Researcher: The target is an RNA polymerase sigma-70 factor from Actinomycetes, possibly just one domain of it, with this sequence: MTSDDRRQRFEALAPAVIDAIRRYLARRTDPATADDVLSETLLICWRRLDEMPGEHLPWAYGVARRCLANAERAHRRQERLAVRIAALDGFVVAPPEPADDELAAAMAGLRGEDAEILRLWAWEDLAPAQIAAVLGITANATSIRLHRAKQRLRDELRKTGAAAGHEESTEGRRP

The starting design is an 81-residue minibinder: PDSPADRLEDAIRALERGLRRRRREGDDDDDDLFEVAFRRLRRALRRVRDAGDDDEEPRRRILDAALNFVAIVAALIFKPD

Folding the sequences together gives this model.
């Protein structure tokens, strides 16, 4: 109950939380955004330390997820303003072409929540119950969506694999 | 061999070893899927190696995407359902 006890608890858990959240953000966003979101996440973890459960990493991932979503919304708003300003000049500038990375295309074929469930399972190595805690849904719903996300990934890989195989065979010059 | 491209190649080889072990244990489900995945990863490795030193940002994006995809493939190979 003392401020020394609170500080000692935070100091004990902070290195693991920092390391886990830094890796979580590095896989999802650019370094500048990751640094800002990490700082905000740690501030919230400190402010709400008394609410943090004993299994603190899923809770901390939940905080980081919300902070990242806020940062991403601000970035999308900024991008929309830039396009609108260009349009007011009387010449519409086409948005940048999406990356032609075939691996990113396979991942982009997943729906938002299903993709994040798959990422939490694969990258953060979380069980369905832990993912449920991160996302604020039931463990049963998480298990169903994880199975669906795996199947959609399989389908996307087979589809893009067929397209890439065709593209490779036609990239060579033909007489 | 501590270059980023060597890191990716080492990760791909680790996945291939894991898949061979899985096959020896009698589990060959999704072999066609993994063949596609490895082909994609090997192409990404070529692109990383073929990118010049002048174009570090696109090379880094390809490498990061490939390493993230390696983690997905590893989970499919190694984690029980």

How does it sit on the target?

Modeller: All the structures and binding changes here are computed predictions, not experimental observations. The binder uses its second and third helices. On helix 3, F69 lies against the target's L103 and L157, while N68, I72, A75 and L76 run along a patch that includes the target's W121, A122 and W123. On helix 2, L33 touches the target's R154 and L157, and R40 and R43 pair with its E102. Salt bridges also tie the binder's D30, D32 and D81 to a basic stretch of the target containing K150, R154 and R158. This design is our first template, the best so far against which each mutant is judged.

Researcher: What does N68V do?

Modeller: It is predicted to be very harmful. The binder's N68 hydrogen-bonds to the target's R27, rests against W123 and also bonds to that tryptophan through its own backbone. With valine, no reliable binding pose emerges. Valine has no polar group and branches close to the helix backbone, so both chemistry and shape may be at fault.

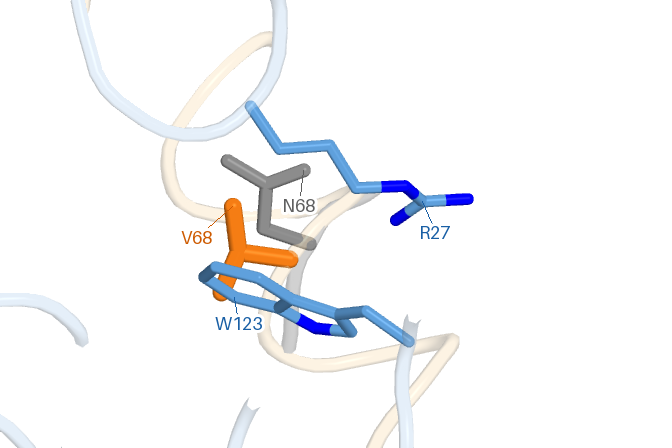
N68V laid onto the template's pose near the target's R27 and W123, with the old side chain gray, the new one orange and target residues blue. Here and below, any dashes link polar atoms that lie close in one sampled model; the text counts only contacts that most of the models share.

Researcher: And L76Q, further along helix 3?

Modeller: Predicted affinity decreases sharply. Leucine lies against the target's W121 and K150, whereas the glutamine mutant cannot be placed with confidence. An aromatic ring and a lysine's carbon chain make a greasy surface, which probably offers little compensation for burying a polar amide.

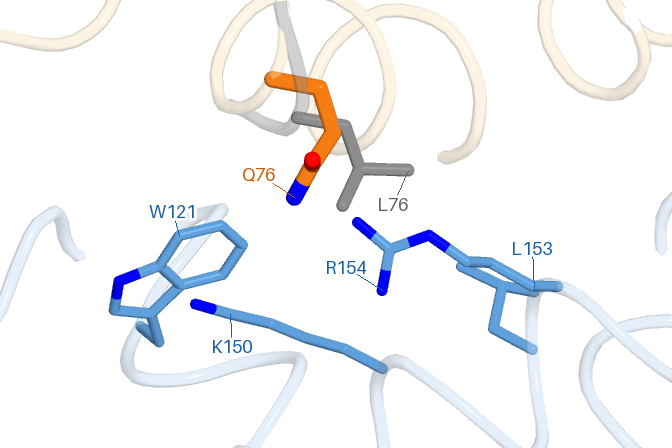
L76Q laid onto the template's pose, with the target's W121, K150, L153 and R154.

Researcher: How does I62Y fare?

Modeller: It is expected to hurt. The binder's I62, on helix 3, only grazes the target's D101. Tyrosine reaches D100, leaning on it and forming a hydrogen bond. Those added contacts don't explain the loss, but they show that a new hydrogen bond need not improve a design.

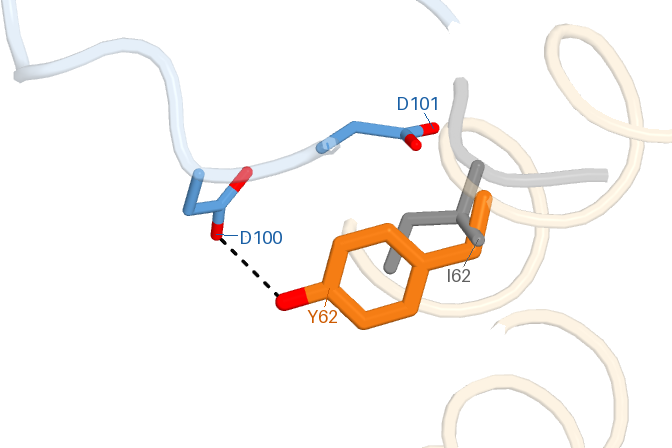
I62Y beside the target's D100 and D101.

Researcher: What about D81E, at the binder's C-terminus?

Modeller: That mutation is predicted to be harmful. Aspartate forms a salt bridge with the target's K150, while glutamate holds no lasting contact. The charge is the same, so the extra methylene presumably leaves the carboxylate poorly placed or too mobile.

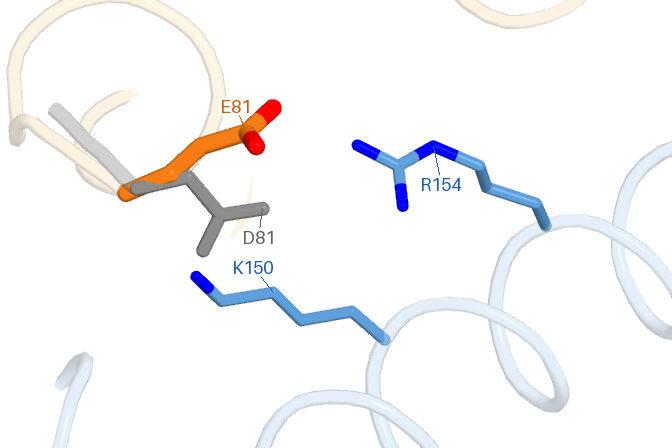
D81E with the target's K150 and R154.

Researcher: Suppose helix 3 carries F69M.

Modeller: Predicted affinity decreases. The phenylalanine ring spans the target's L103 and L157, and methionine keeps only L103. Both side chains are hydrophobic, but it seems to take the broad ring to cover both leucines.

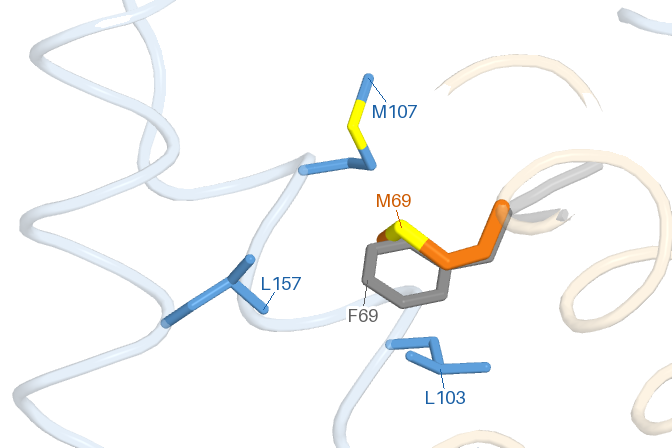
F69M among the target's L103, M107 and L157.

Researcher: Back at position 68, what happens with N68E?

Modeller: It is expected to hurt badly. Glutamate might seem a natural partner for the target's R27, yet there is no dependable pose in which to recover asparagine's contacts with R27 and W123. Since a hydrophobic and an acidic replacement both fare poorly, I infer that the site prefers a compact, neutral, polar side chain.

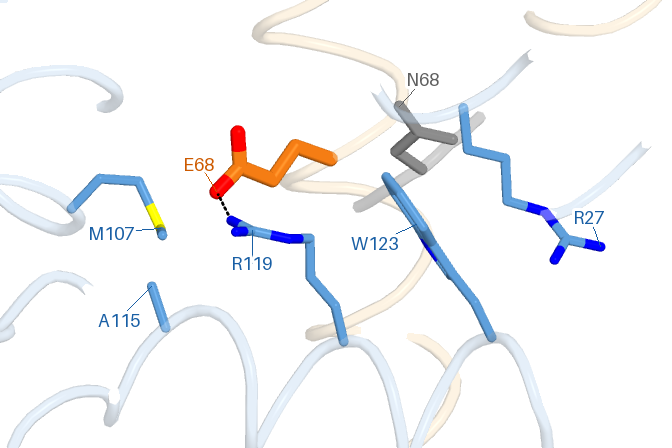
N68E with the target's R27, R119 and W123 among the surrounding residues.

Researcher: What is the prediction for A66I?

Modeller: This one is predicted to be harmful. Isoleucine, like alanine, only brushes the target's L103 from helix 3. Elsewhere, the binder's L76 picks up the target's L153, but D32 loses its salt bridge to R158 and R40 comes away from L103. The added bulk may disturb how the binder's helices sit while gaining nothing locally.

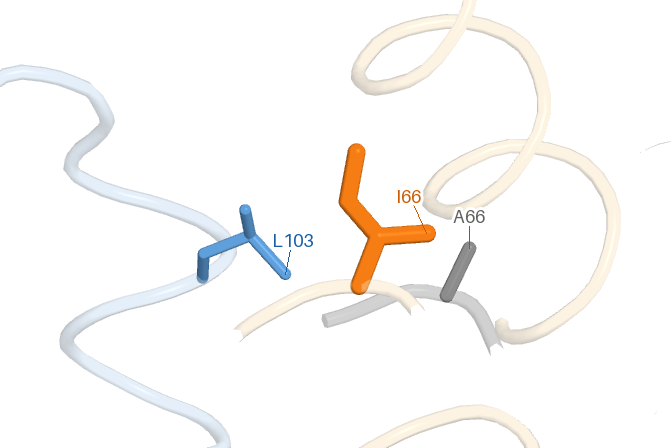
A66I next to the target's L103.

Researcher: And D30E, in the loop before helix 2?

Modeller: It is predicted to be harmless, with no clear gain. Glutamate keeps aspartate's salt bridges to the target's R154 and R158 and adds some packing against R154. The binder's R47 also pairs with the target's D100. Unlike position 81, this spot accepts either acid, perhaps because the flexible arginines can adjust. The template stays as it is.

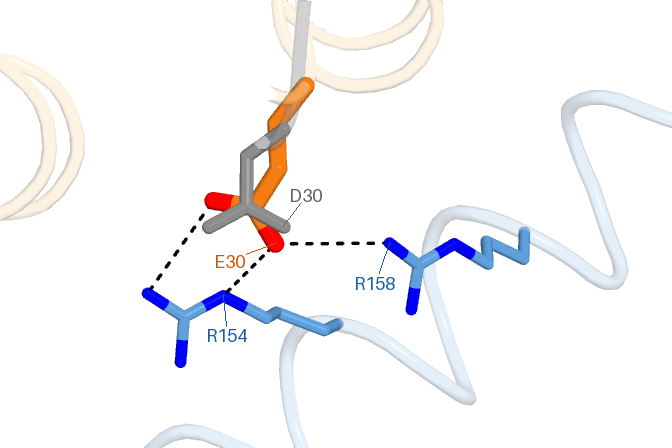
D30E facing the target's R154 and R158.

Researcher: How about D32Q, close by?

Modeller: That is expected to hurt. At the start of helix 2, the binder's D32 forms a salt bridge with the target's R158, and glutamine finds no stable partner. A neutral amide can hydrogen-bond, but this arginine appears to call for a negative charge.

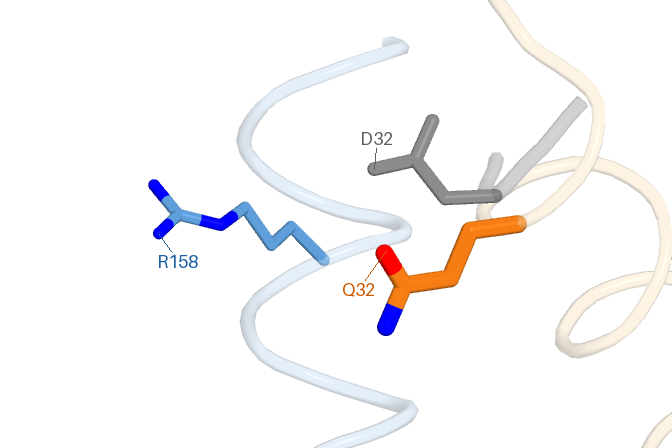
D32Q near the target's R158.

Researcher: What does L76N give?

Modeller: A large decrease in predicted affinity. Leucine's packing on the target's W121 and K150 gives way to an uncertain pose, as it does with glutamine. Asparagine is close to leucine in size, so the two mutants together point to polarity as the likely problem.

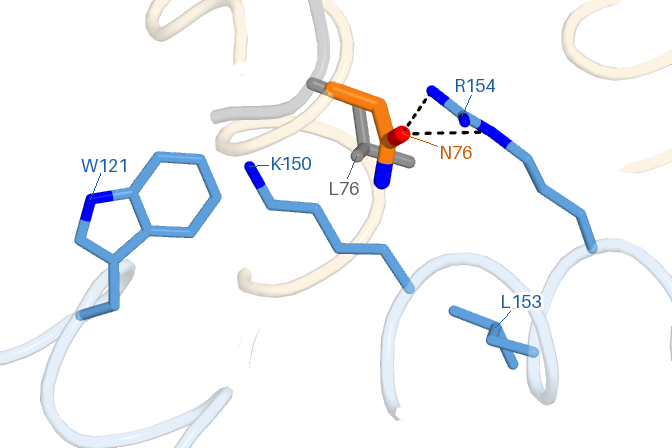
L76N laid onto the template's pose, with the target's W121, K150, L153 and R154.

Researcher: And its neighbour, with A75L?

Modeller: It is predicted to be strongly harmful. The alanine's methyl group sits against the target's W121 and A122, and the leucine mutant has no trustworthy pose. The likeliest reading is that the two helices approach too closely here for a larger side chain, however hydrophobic.

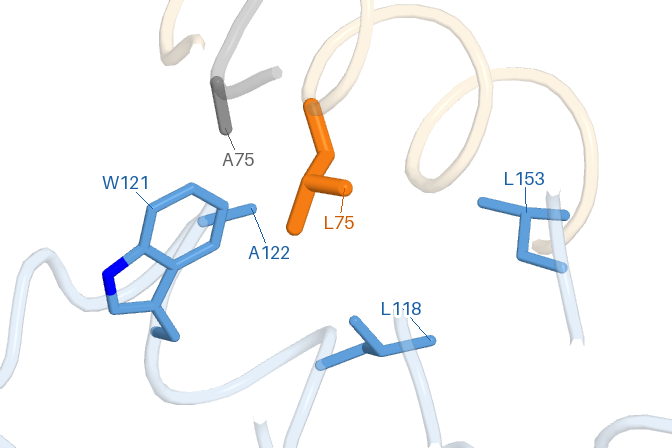
A75L laid onto the template's pose, with the target's L118, W121, A122 and L153.

Researcher: What happens on helix 2 with R40Y?

Modeller: Predicted affinity increases greatly. Arginine packs against the target's E102, L103 and T160, with a salt bridge to E102 and a hydrogen bond to the backbone of T160. Tyrosine keeps only the packing on E102. Meanwhile, on helix 3, I72 gains the target's L103, and L76 gains L153 plus a hydrogen bond from its own backbone to R154. The benefit may therefore be indirect, with helix 3 seating better once the arginine is replaced. This mutant becomes the template.

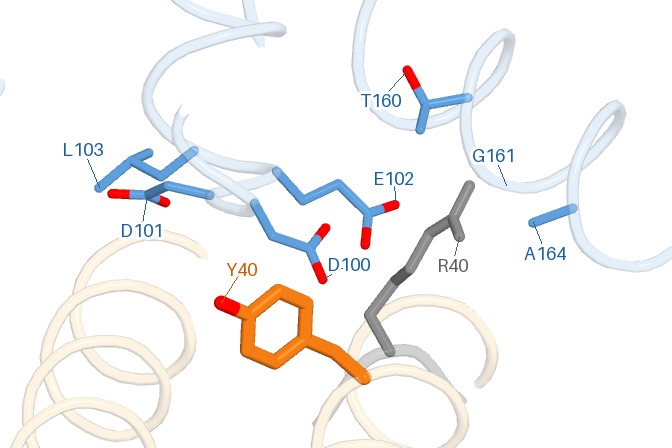
R40Y with target residues including E102, L103 and T160.

Researcher: With Y40 in place, what does R39D do?

Modeller: It is expected to hurt a great deal. In this template, the binder's R39 lies against the target's G161 and hydrogen-bonds to its backbone. Aspartate, short and oppositely charged, keeps no regular contact, and the binder shifts. Its V36 now meets the target's R158, but the helix 3 contacts that came with Y40 disappear. That suggests R39 helps hold the whole binder in position.

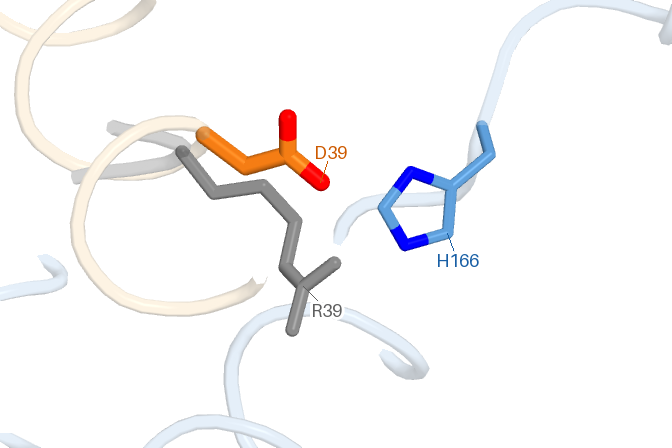
R39D near the target's H166, with the template laid onto the mutant's pose.

Researcher: What about I72M on the same template?

Modeller: It is predicted to be helpful. Here isoleucine touches the target's L103 and W123. Methionine retains both and extends to M107, L118, R119, A122 and L153. Its long, unbranched, flexible side chain seems to fill a largely hydrophobic pocket that isoleucine only partly occupies. The template now carries both R40Y and I72M.

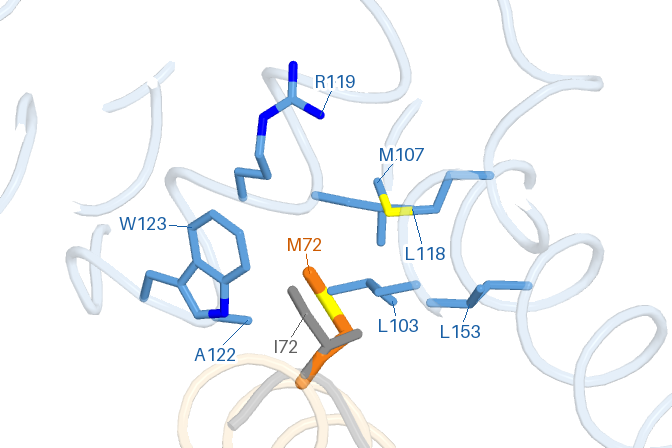
I72M among the target's L103, M107, L118, R119, A122, W123 and L153.

Researcher: How does A65L compare with that?

Modeller: Predicted affinity is essentially unchanged. The binder's A65, on helix 3, has no consistent contact, while leucine reaches the target's D101. The binder's R46 also gains a salt bridge to the target's E168. A hydrocarbon side chain probably earns little against an aspartate, and the mutation is not kept.

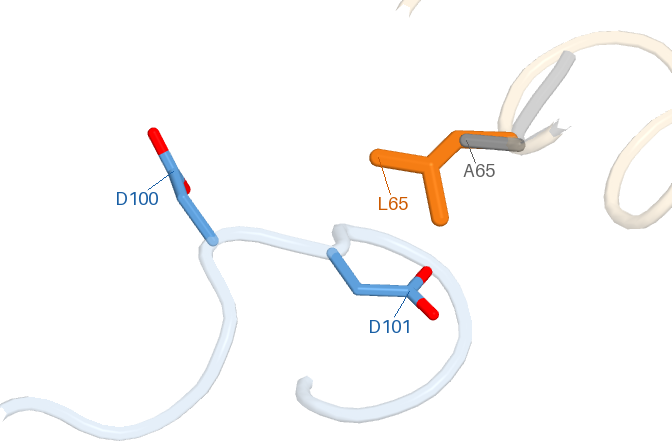
A65L beside the target's D100 and D101.

Researcher: And P1G, at the N-terminus?

Modeller: It is predicted to be harmless and no more. Neither proline nor glycine engages the target from this end of the binder, which fits the lack of effect. The template keeps its proline.

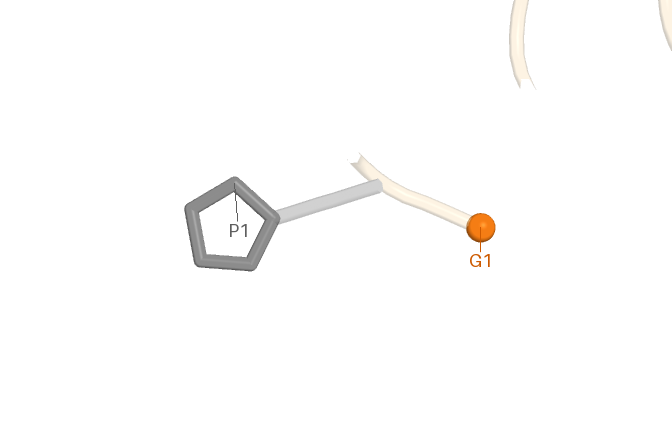
P1G with the template laid onto the mutant's pose and no target residue near enough to draw.

Researcher: Which design comes out best overall?

Modeller: The one with R40Y and I72M, which has a confidently modelled interface and a large increase in predicted affinity over the start: PDSPADRLEDAIRALERGLRRRRREGDDDDDDLFEVAFRYLRRALRRVRDAGDDDEEPRRRILDAALNFVAMVAALIFKPD

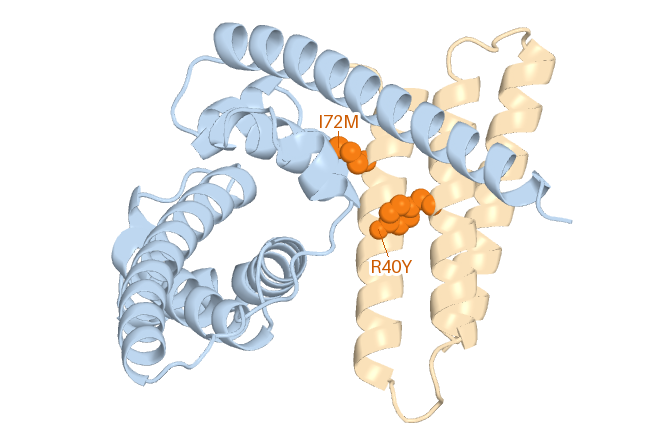
The final complex, with the target pale blue, the binder pale orange and the side chains changed by R40Y and I72M as orange spheres.

Researcher: So what does this target want from a binder?

Modeller: The predictions favor a closely fitted hydrophobic core on binder helix 3. That means an aromatic ring at 69 across the target's L103 and L157, a flexible methionine at 72 in the pocket by M107 and L118, a small alanine at 75 against W121 and A122, and leucine at 76 between W121 and L153. Asparagine is preferred at 68, where it now packs on the target's R27 and W123.

On helix 2, they favor tyrosine at 40 and arginine at 39, which in the final design pairs with the target's E168. Around the edge, they favor acids facing the target's basic stretch: either aspartate or glutamate at 30, and aspartate at 32 and 81. The binder's L33, V36, R43, R47 and K79 also make contact, though no mutant tests them.

They argue against polar side chains at 76, extra bulk at 62, 66 or 75, valine or glutamate at 68, and removing the charge at 32 or reversing it at 39. Added contacts with the target's acidic D100 and D101 bring no predicted gain, whereas fuller packing in its hydrophobic pocket accompanies both improvements.